# Side-chain changes in an antibody Fv modeled against methionine–tRNA ligase

The starting design was an antibody Fv set against strands and loops of a methionine–tRNA ligase sequence from Bacteria candidate phyla.

Target: MGKGVKEVISLDEFRRIELRIGGIVAAEAISGSDRLLKLTVDLGGERRSVVGALAQSYAPEELRGLRVVVVANLAPARIRGVESQGMLLGAGCEEAKAIALLTVNRPVPNGAVVV

Starting design: VH: DVQLQESGPSLVKPSQTLSLTCSVTGDSITNEDWSWIRKFPGNRLEYMGFVFDDGDKDYNPSLKSRISITRDTSKNQYYLDLNSVTTEDTATYYCANYGGVYWGQGTLVTVSA VL: DIVLTQSPATLSVTPGNSVSLSCRASQSIYMDLHWYQQKSHESPRLLIKYATQSLSGIPSRFSGSGSGTDFTLSINSVETEDFGMYFCQQRNGLPFTFGGGTKLEIK

Folding the sequences together gives this model.
Amino acid sequence: MGKGVKEVISLDEFRRIELRIGGIVAAEAISGSDRLLKLTVDLGGERRSVVGALAQSYAPEELRGLRVVVVANLAPARIRGVESQGMLLGAGCEEAKAIALLTVNRPVPNGAVVV
Amino acid sequence: DVQLQESGPSLVKPSQTLSLTCSVTGDSITNEDWSWIRKFPGNRLEYMGFVFDDGDKDYNPSLKSRISITRDTSKNQYYLDLNSVTTEDTATYYCANYGGVYWGQGTLVTVSA
Amino acid sequence: DIVLTQSPATLSVTPGNSVSLSCRASQSIYMDLHWYQQKSHESPRLLIKYATQSLSGIPSRFSGSGSGTDFTLSINSVETEDFGMYFCQQRNGLPFTFGGGTKLEIK
Repeated sequence: MGKGVKEVISLDEFRRIELRIGGIVAAEAISGSDRLLKLTVDLGGERRSVVGALAQSYAPEELRGLRVVVVANLAPARIRGVESQGMLLGAGCEEAKAIALLTVNRPVPNGAVVV
Repeated sequence: DVQLQESGPSLVKPSQTLSLTCSVTGDSITNEDWSWIRKFPGNRLEYMGFVFDDGDKDYNPSLKSRISITRDTSKNQYYLDLNSVTTEDTATYYCANYGGVYWGQGTLVTVSA
Repeated sequence: DIVLTQSPATLSVTPGNSVSLSCRASQSIYMDLHWYQQKSHESPRLLIKYATQSLSGIPSRFSGSGSGTDFTLSINSVETEDFGMYFCQQRNGLPFTFGGGTKLEIK
């Protein structure tokens, strides 16, 4: 049963979201937070700074080199003084410290379009 | 259309600071991420660091205590300062963009007494 | 740091023949490998990005393949302007690192 399912959207509405595959090239803690990490994400010839609540699910070292799904056309935001230029997609529950990042199961170049 | 040009001294004495300028034409430096890379005698290339489009930095850990990369958006220039140099810092220094598409011509810096 | 090992160190070839240059990474870098050419007294020139992607203005005789740890730059029908140094660079994690290079020279 689709409990909690959001309102139906059109294909055009979904396609306004630009999803790209990126690679995490660096991850570091944000001063004063035990939940937030600053990620440097490669998007295929461009780079993004992305802030995510991943510190209780991932050590920074294990994030380096991972493939991730990036919302690339999200308006930038400042989070704890750090500019965040996108969002990573994940699955699970932050309260249970069980967030798993979405990825690809075959090699693709960074910047690949999610279809 | 984007062009990069390194400038600075070709000779620096040990223990001094090596200071270089990269002048960028054809785009604003706030529209891209910029790096310094050096090539040692013997053809070994080394990433030194970035200054990012928001002004944040990343430095090679091997240089972290000695390196500073800054920029001046009004002059469309970014800079390298490498402190406490030794003869082992003798290299050709390049400026380049993040993607590695645009490079300066390179400038040889010799560290010698 | 991720170590890239390029082989051979020197490759002698007669113009018109084809060659393959190898780059091997110390750990999986997925497809996060760039190939550069550098001729004497010039700056590096990006030939291939992300293991396989050609750039505008690069001759079609250059192609890249591989993923994970083993990568190849292929030059079909080598021309005299192709002689020089070739470097691979990993971009999977900072600090980005380069291979030691392969010198392509006339036989």

All structures were modeled, and every binding outcome was predicted from them rather than measured. Binder residues are marked HC (heavy chain) or LC (light chain), and unmarked residues belong to the target. Numbering is sequential along each chain.

The heavy chain gathered around target R47, with salt bridges from HC D33 and HC D53 and packing from HC F52 and HC Y98. HC D56 paired with K38, while HC Y98 and LC Y50 both hydrogen-bonded to D42. LC Y30 and LC D32 met R67, and LC M31, LC Y50 and LC Q53 covered the P107–N110 loop. LC L94 and LC F96 rested on V25.

## Variant 1: HC Y98K, LC Y30N, LC Y50V

HC Y98K with LC Y30N and LC Y50V merited a look because it greatly impaired predicted binding relative to the parent sequence, meaning the best design so far. The changes removed three rings and both tyrosine hydrogen bonds to D42. Lysine might in principle pair with that aspartate, but the variant could not be placed reliably, so its contacts were unknown. The parent sequence was kept.

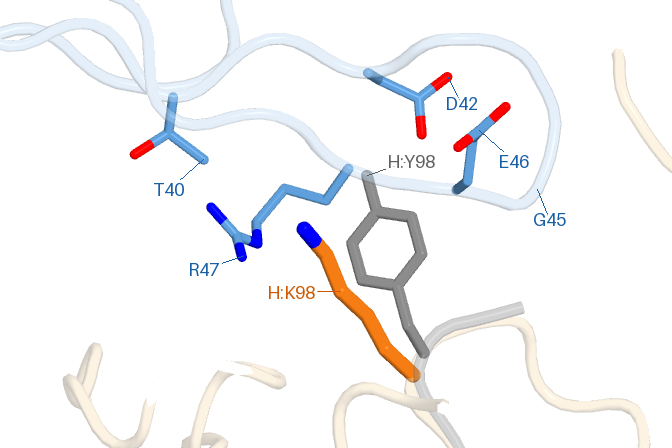
HC Y98K overlaid on the parent pose near target D42 and R47, with the old side chain gray, the new one orange and target residues blue. Only one of the repeated predictions is pictured each time, with dashes for its possible hydrogen bonds; the description keeps to bonds found in a majority of the models.

## Variant 2: HC D33E, HC Y98K, LC G93W

HC D33E, HC Y98K and LC G93W left the Fv a much weaker predicted binder and were discarded. They lengthened an acidic partner of R47, removed the ring lying along G45–R47, and added bulk where glycine had grazed V25 and R64. No dependable pose emerged to tell these effects apart.

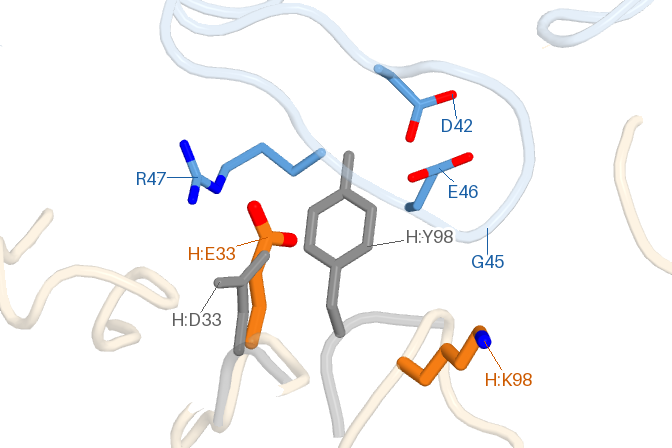
HC Y98K and HC D33E overlaid on the parent pose beside target D42, E46 and R47.

## Variant 3: HC F52W, HC Y98R, LC G93M

The predicted affinity of the HC F52W, HC Y98R, LC G93M variant decreased sharply, and the parent sequence stood. Both replaced rings had lain against R47. Tryptophan may have crowded that arginine, and losing the tyrosine may have cost packing, but the modeled placement was too uncertain to confirm either.

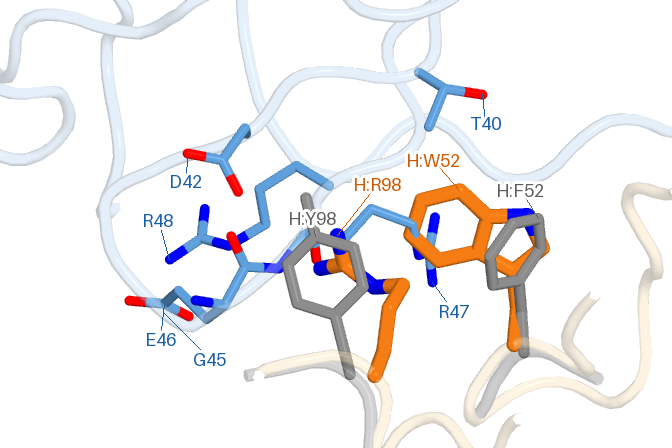
HC Y98R and HC F52W overlaid on the parent pose near target D42, R47 and R48.

## Variant 4: HC F52L, LC Y30F, LC L94K

Versus the parent sequence, the HC F52L, LC Y30F, LC L94K variant was predicted to be much the weaker binder and was dropped. The original residues had contacted R47, R67 and V25, respectively. A charged lysine plausibly suited the nonpolar V25 less well than leucine, although no reliable pose was available to check this.

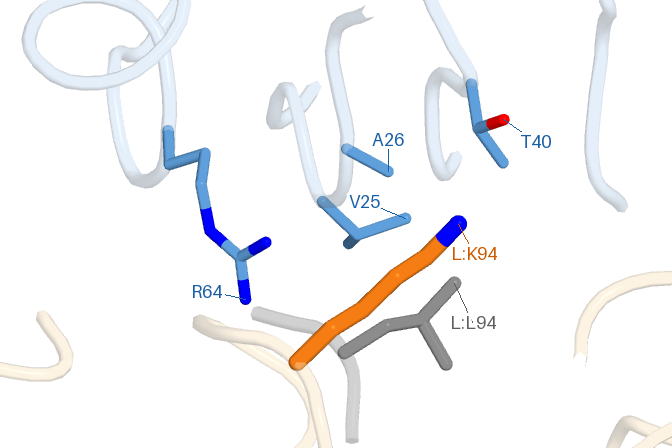
LC L94K overlaid on the parent pose near target V25, A26 and R64.

## Variant 5: LC Y30F, LC M31I, LC Y50F

Under LC Y30F, LC M31I and LC Y50F, predicted binding was better, and this variant became the parent sequence. LC F30 stayed against R67 and also reached P107, while LC I31 preserved the contacts with P107–P109. LC F50 gave up the hydrogen bonds to D42 and the G45 backbone but still covered G44, P109 and N110.

Less polar rings and a stiffer aliphatic side chain may have suited this proline-containing surface, although no change was isolated. The heavy chain also adjusted. HC D33 exchanged its salt bridge and packing with R47 for a hydrogen bond to that residue's backbone, and HC D54 and HC D56 gained salt bridges to R47.

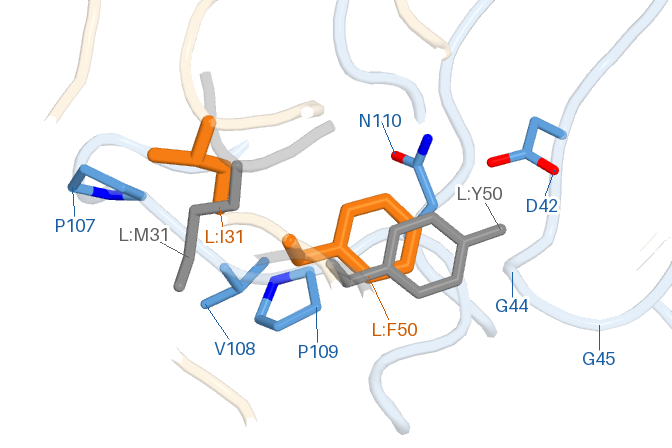
LC Y50F and LC M31I with target D42, G44 and P107–N110.

## Variant 6: LC D32S, LC F50Y, LC N92S

LC D32S with LC F50Y and LC N92S was worth noting because it severely impaired predicted binding. The variant had no trustworthy pose and was set aside. LC N92 had made only glancing contacts, and the starting design had accommodated LC Y50. Loss of the salt bridge between LC D32 and R67 was therefore a plausible cause.

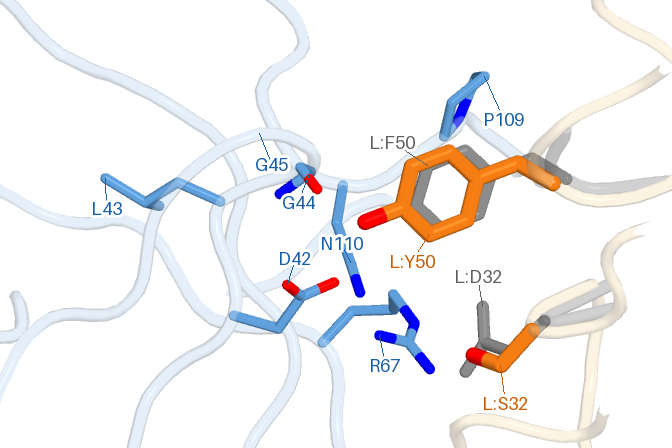
LC F50Y and LC D32S overlaid on the parent pose near target D42, R67 and N110.

## Variant 7: HC F52L, LC F30Y, LC F50Y

HC F52L, LC F30Y and LC F50Y made the Fv a far weaker binder in the model and were not retained. LC Y30 held no steady contact, and LC Y50 kept P109 and N110 but lost G44 without regaining its hydrogen bonds. HC L52 still touched R47, now joined by HC F50, yet HC D53, HC D54 and HC D56 all lost their salt bridges to it. The HC F52 ring may have helped position R47 among these acids, though the restored tyrosines could also have contributed.

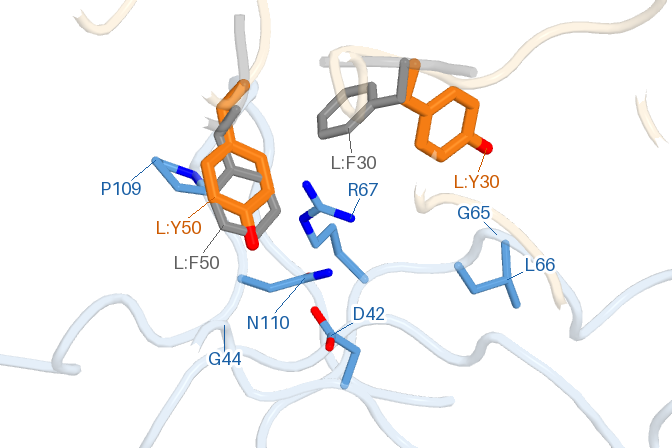
LC F50Y and LC F30Y with target G44, R67, P109 and N110.

## Variant 8: LC F30L, LC G93Q

The computed affinity of the LC F30L, LC G93Q variant increased, and both changes entered the parent sequence. Leucine lost P107 but remained against R67, so a ring appeared unnecessary there. Glutamine lay against R64, which glycine had only brushed. That added contact may explain the gain, but neither change was tested alone.

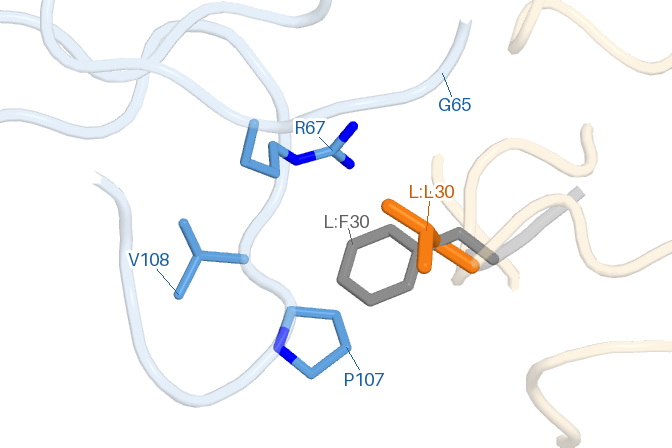
LC F30L with target G65, R67, P107 and V108.

## Variant 9: HC Y98N, LC F50M, LC R91A

Against the parent sequence, the HC Y98N, LC F50M, LC R91A variant was expected to bind far more weakly and was rejected. It lacked the rings covering G45–R47 and P109, as well as the marginal contact of LC R91 with V25. Its pose was unresolved, but poor results with lysine, arginine and asparagine at HC 98 suggested that losing tyrosine mattered whatever the replacement's charge.

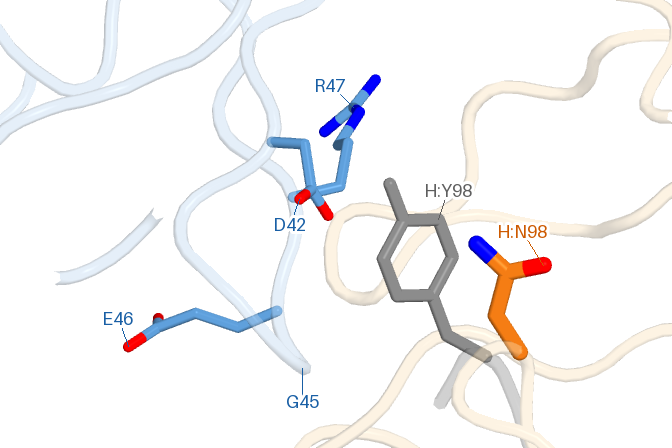
HC Y98N overlaid on the parent pose beside target D42 and G45–R47.

## Variant 10: HC N31S, LC D32S, LC Q93G

With HC N31S, LC D32S and LC Q93G, modeled binding was much worse, and the parent sequence was kept. HC N31 had lacked a steady target contact, so the likelier causes were loss of the R67 salt bridge and of the R64 packing. The variant settled into no clear pose.

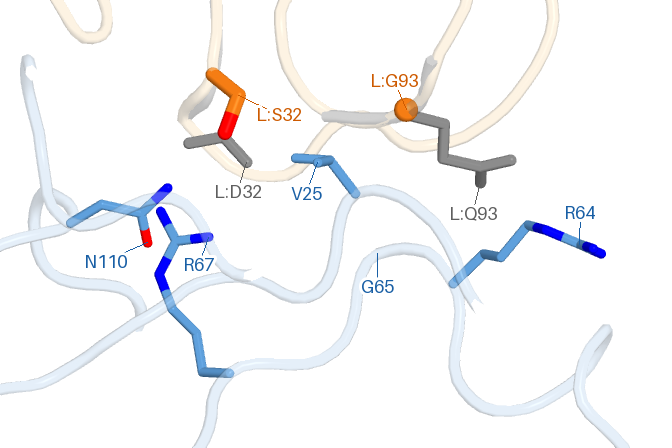
LC D32S and LC Q93G overlaid on the parent pose near target R64, R67 and N110.

## Variant 11: HC D54S, LC F50L

HC D54S with LC F50L deserved a look because it strongly impaired predicted binding. Serine removed a charge close to the similarly charged E83, but also a salt bridge to R47. Leucine replaced the flat ring over G44, P109 and N110. Either loss could have outweighed any relief of repulsion. The pose was uncertain, and neither change was kept.

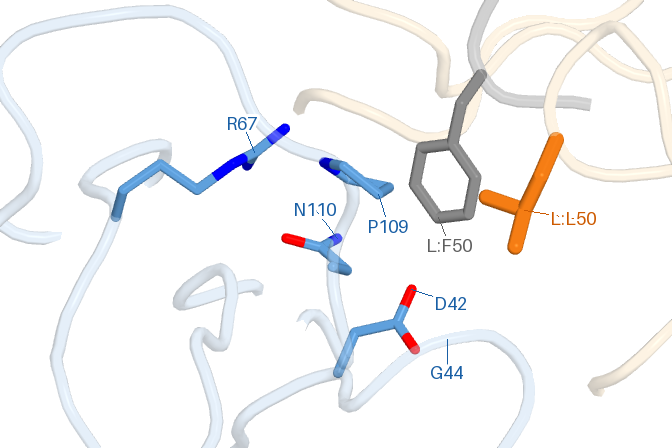
LC F50L with target G44, P109 and N110.

## Variant 12: HC D56G, LC L30K

HC D56G and LC L30K left a far weaker predicted binder and were discarded. Glycine forfeited the salt bridges to K38 and R47, and lysine lost the contact with R67, perhaps through charge repulsion. Neither new residue engaged the target steadily. The pose shifted, and HC D33 and HC D54 also lost their bonds to R47.

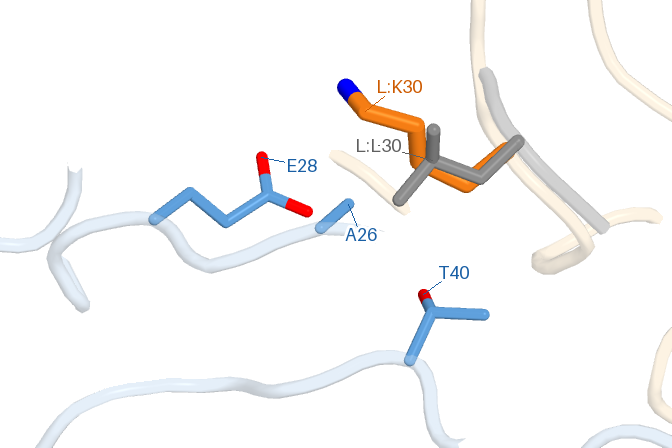
LC L30K with target A26, E28 and T40, the parent binder being overlaid on the new pose.

## Variant 13: HC D33G, LC Q53G

The modeled affinity of the HC D33G, LC Q53G variant fell steeply, so the parent sequence stood. HC D33 had hydrogen-bonded to the R47 backbone, and LC Q53 had rested on P109. The glycines removed both side chains and may have loosened the loops, though no reliable structure showed this.

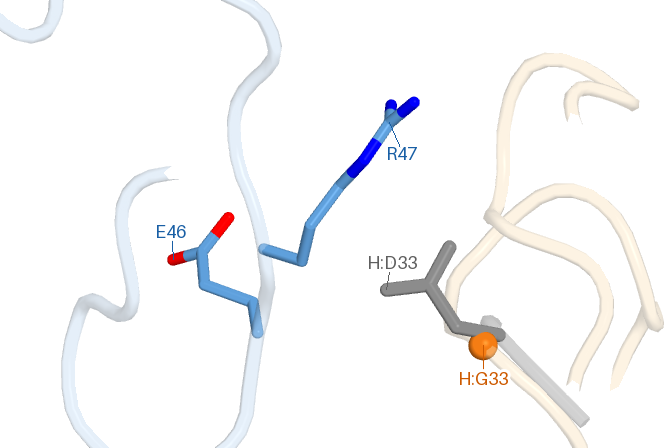
HC D33G overlaid on the parent pose beside target E46 and R47.

## Variant 14: LC F50L, LC L94R

Compared with the parent sequence, the LC F50L, LC L94R variant was predicted to be a much weaker binder and was dropped. It lost the ring over P109 and put a charge where leucine had covered V25 and A26. Both changes plausibly disrupted nonpolar packing, but the new contacts could not be assigned.

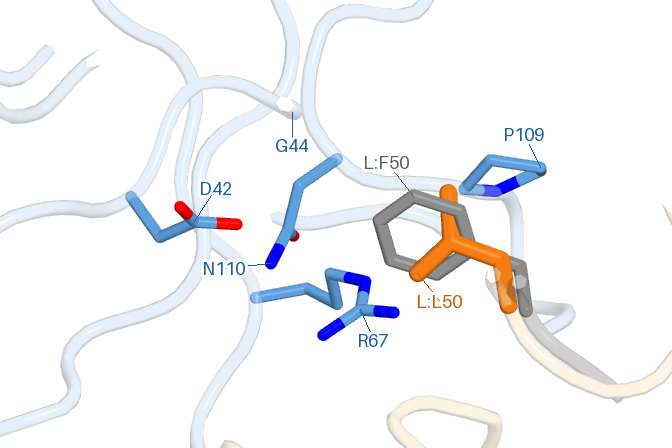
LC F50L overlaid on the parent pose near target G44, P109 and N110.

## Variant 15: LC D32E, LC N92S, LC L94P

Under LC D32E, LC N92S and LC L94P, computed binding was far worse, and the parent sequence was retained. LC L94 had shared a backbone hydrogen bond with V25, which proline, being rigid and lacking an amide hydrogen, could have disrupted. Glutamate may also have been too long for the R67 salt bridge, whereas LC N92 had been peripheral. Without a dependable pose, the cause remained open.

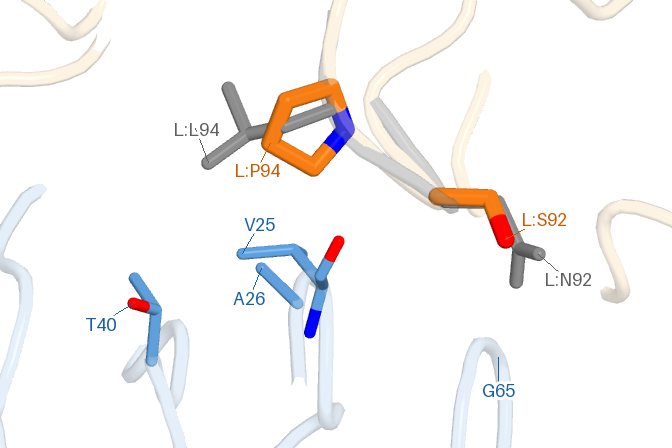
LC L94P and LC N92S overlaid on the parent pose near target V25, A26 and G65.

## The resulting design and the target's preferences

Variant 8 was the best design, carrying LC Y30L, LC M31I, LC Y50F and LC G93Q relative to the start. It was predicted to bind far better than the starting design, and its interface was modeled with confidence.

Final design: VH: DVQLQESGPSLVKPSQTLSLTCSVTGDSITNEDWSWIRKFPGNRLEYMGFVFDDGDKDYNPSLKSRISITRDTSKNQYYLDLNSVTTEDTATYYCANYGGVYWGQGTLVTVSA VL: DIVLTQSPATLSVTPGNSVSLSCRASQSILIDLHWYQQKSHESPRLLIKFATQSLSGIPSRFSGSGSGTDFTLSINSVETEDFGMYFCQQRNQLPFTFGGGTKLEIK

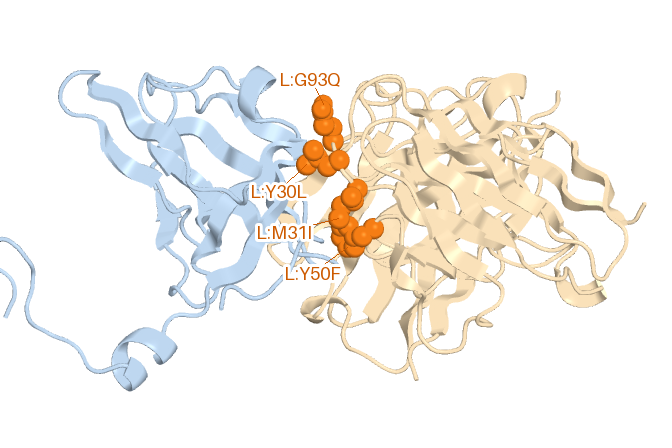
The final complex, with the target pale blue, the binder pale orange and side chains differing from the start shown as orange spheres.

The predictions favored acidic side chains facing the target's basic ones: HC D53, HC D54 and HC D56 around R47, HC D56 also at K38, and LC D32 at R67. HC D33 held the R47 backbone. Aromatic rings were favored at HC 52 against R47, at HC 98 with a hydroxyl for D42, and at LC 50, where phenylalanine sufficed. The preferred light chain also had aliphatic residues at LC 30, LC 31 and LC 94, LC F96 on V25, and glutamines at LC 53 and LC 93 against P109 and R64.

Because changes always came in groups, these individual preferences remained inferences. The predictions disfavored variants that replaced the rings at HC 52, HC 98 or LC 50 with nonaromatic residues, removed interface acids, placed positive charge at LC 30 or LC 94, or put proline at LC 94.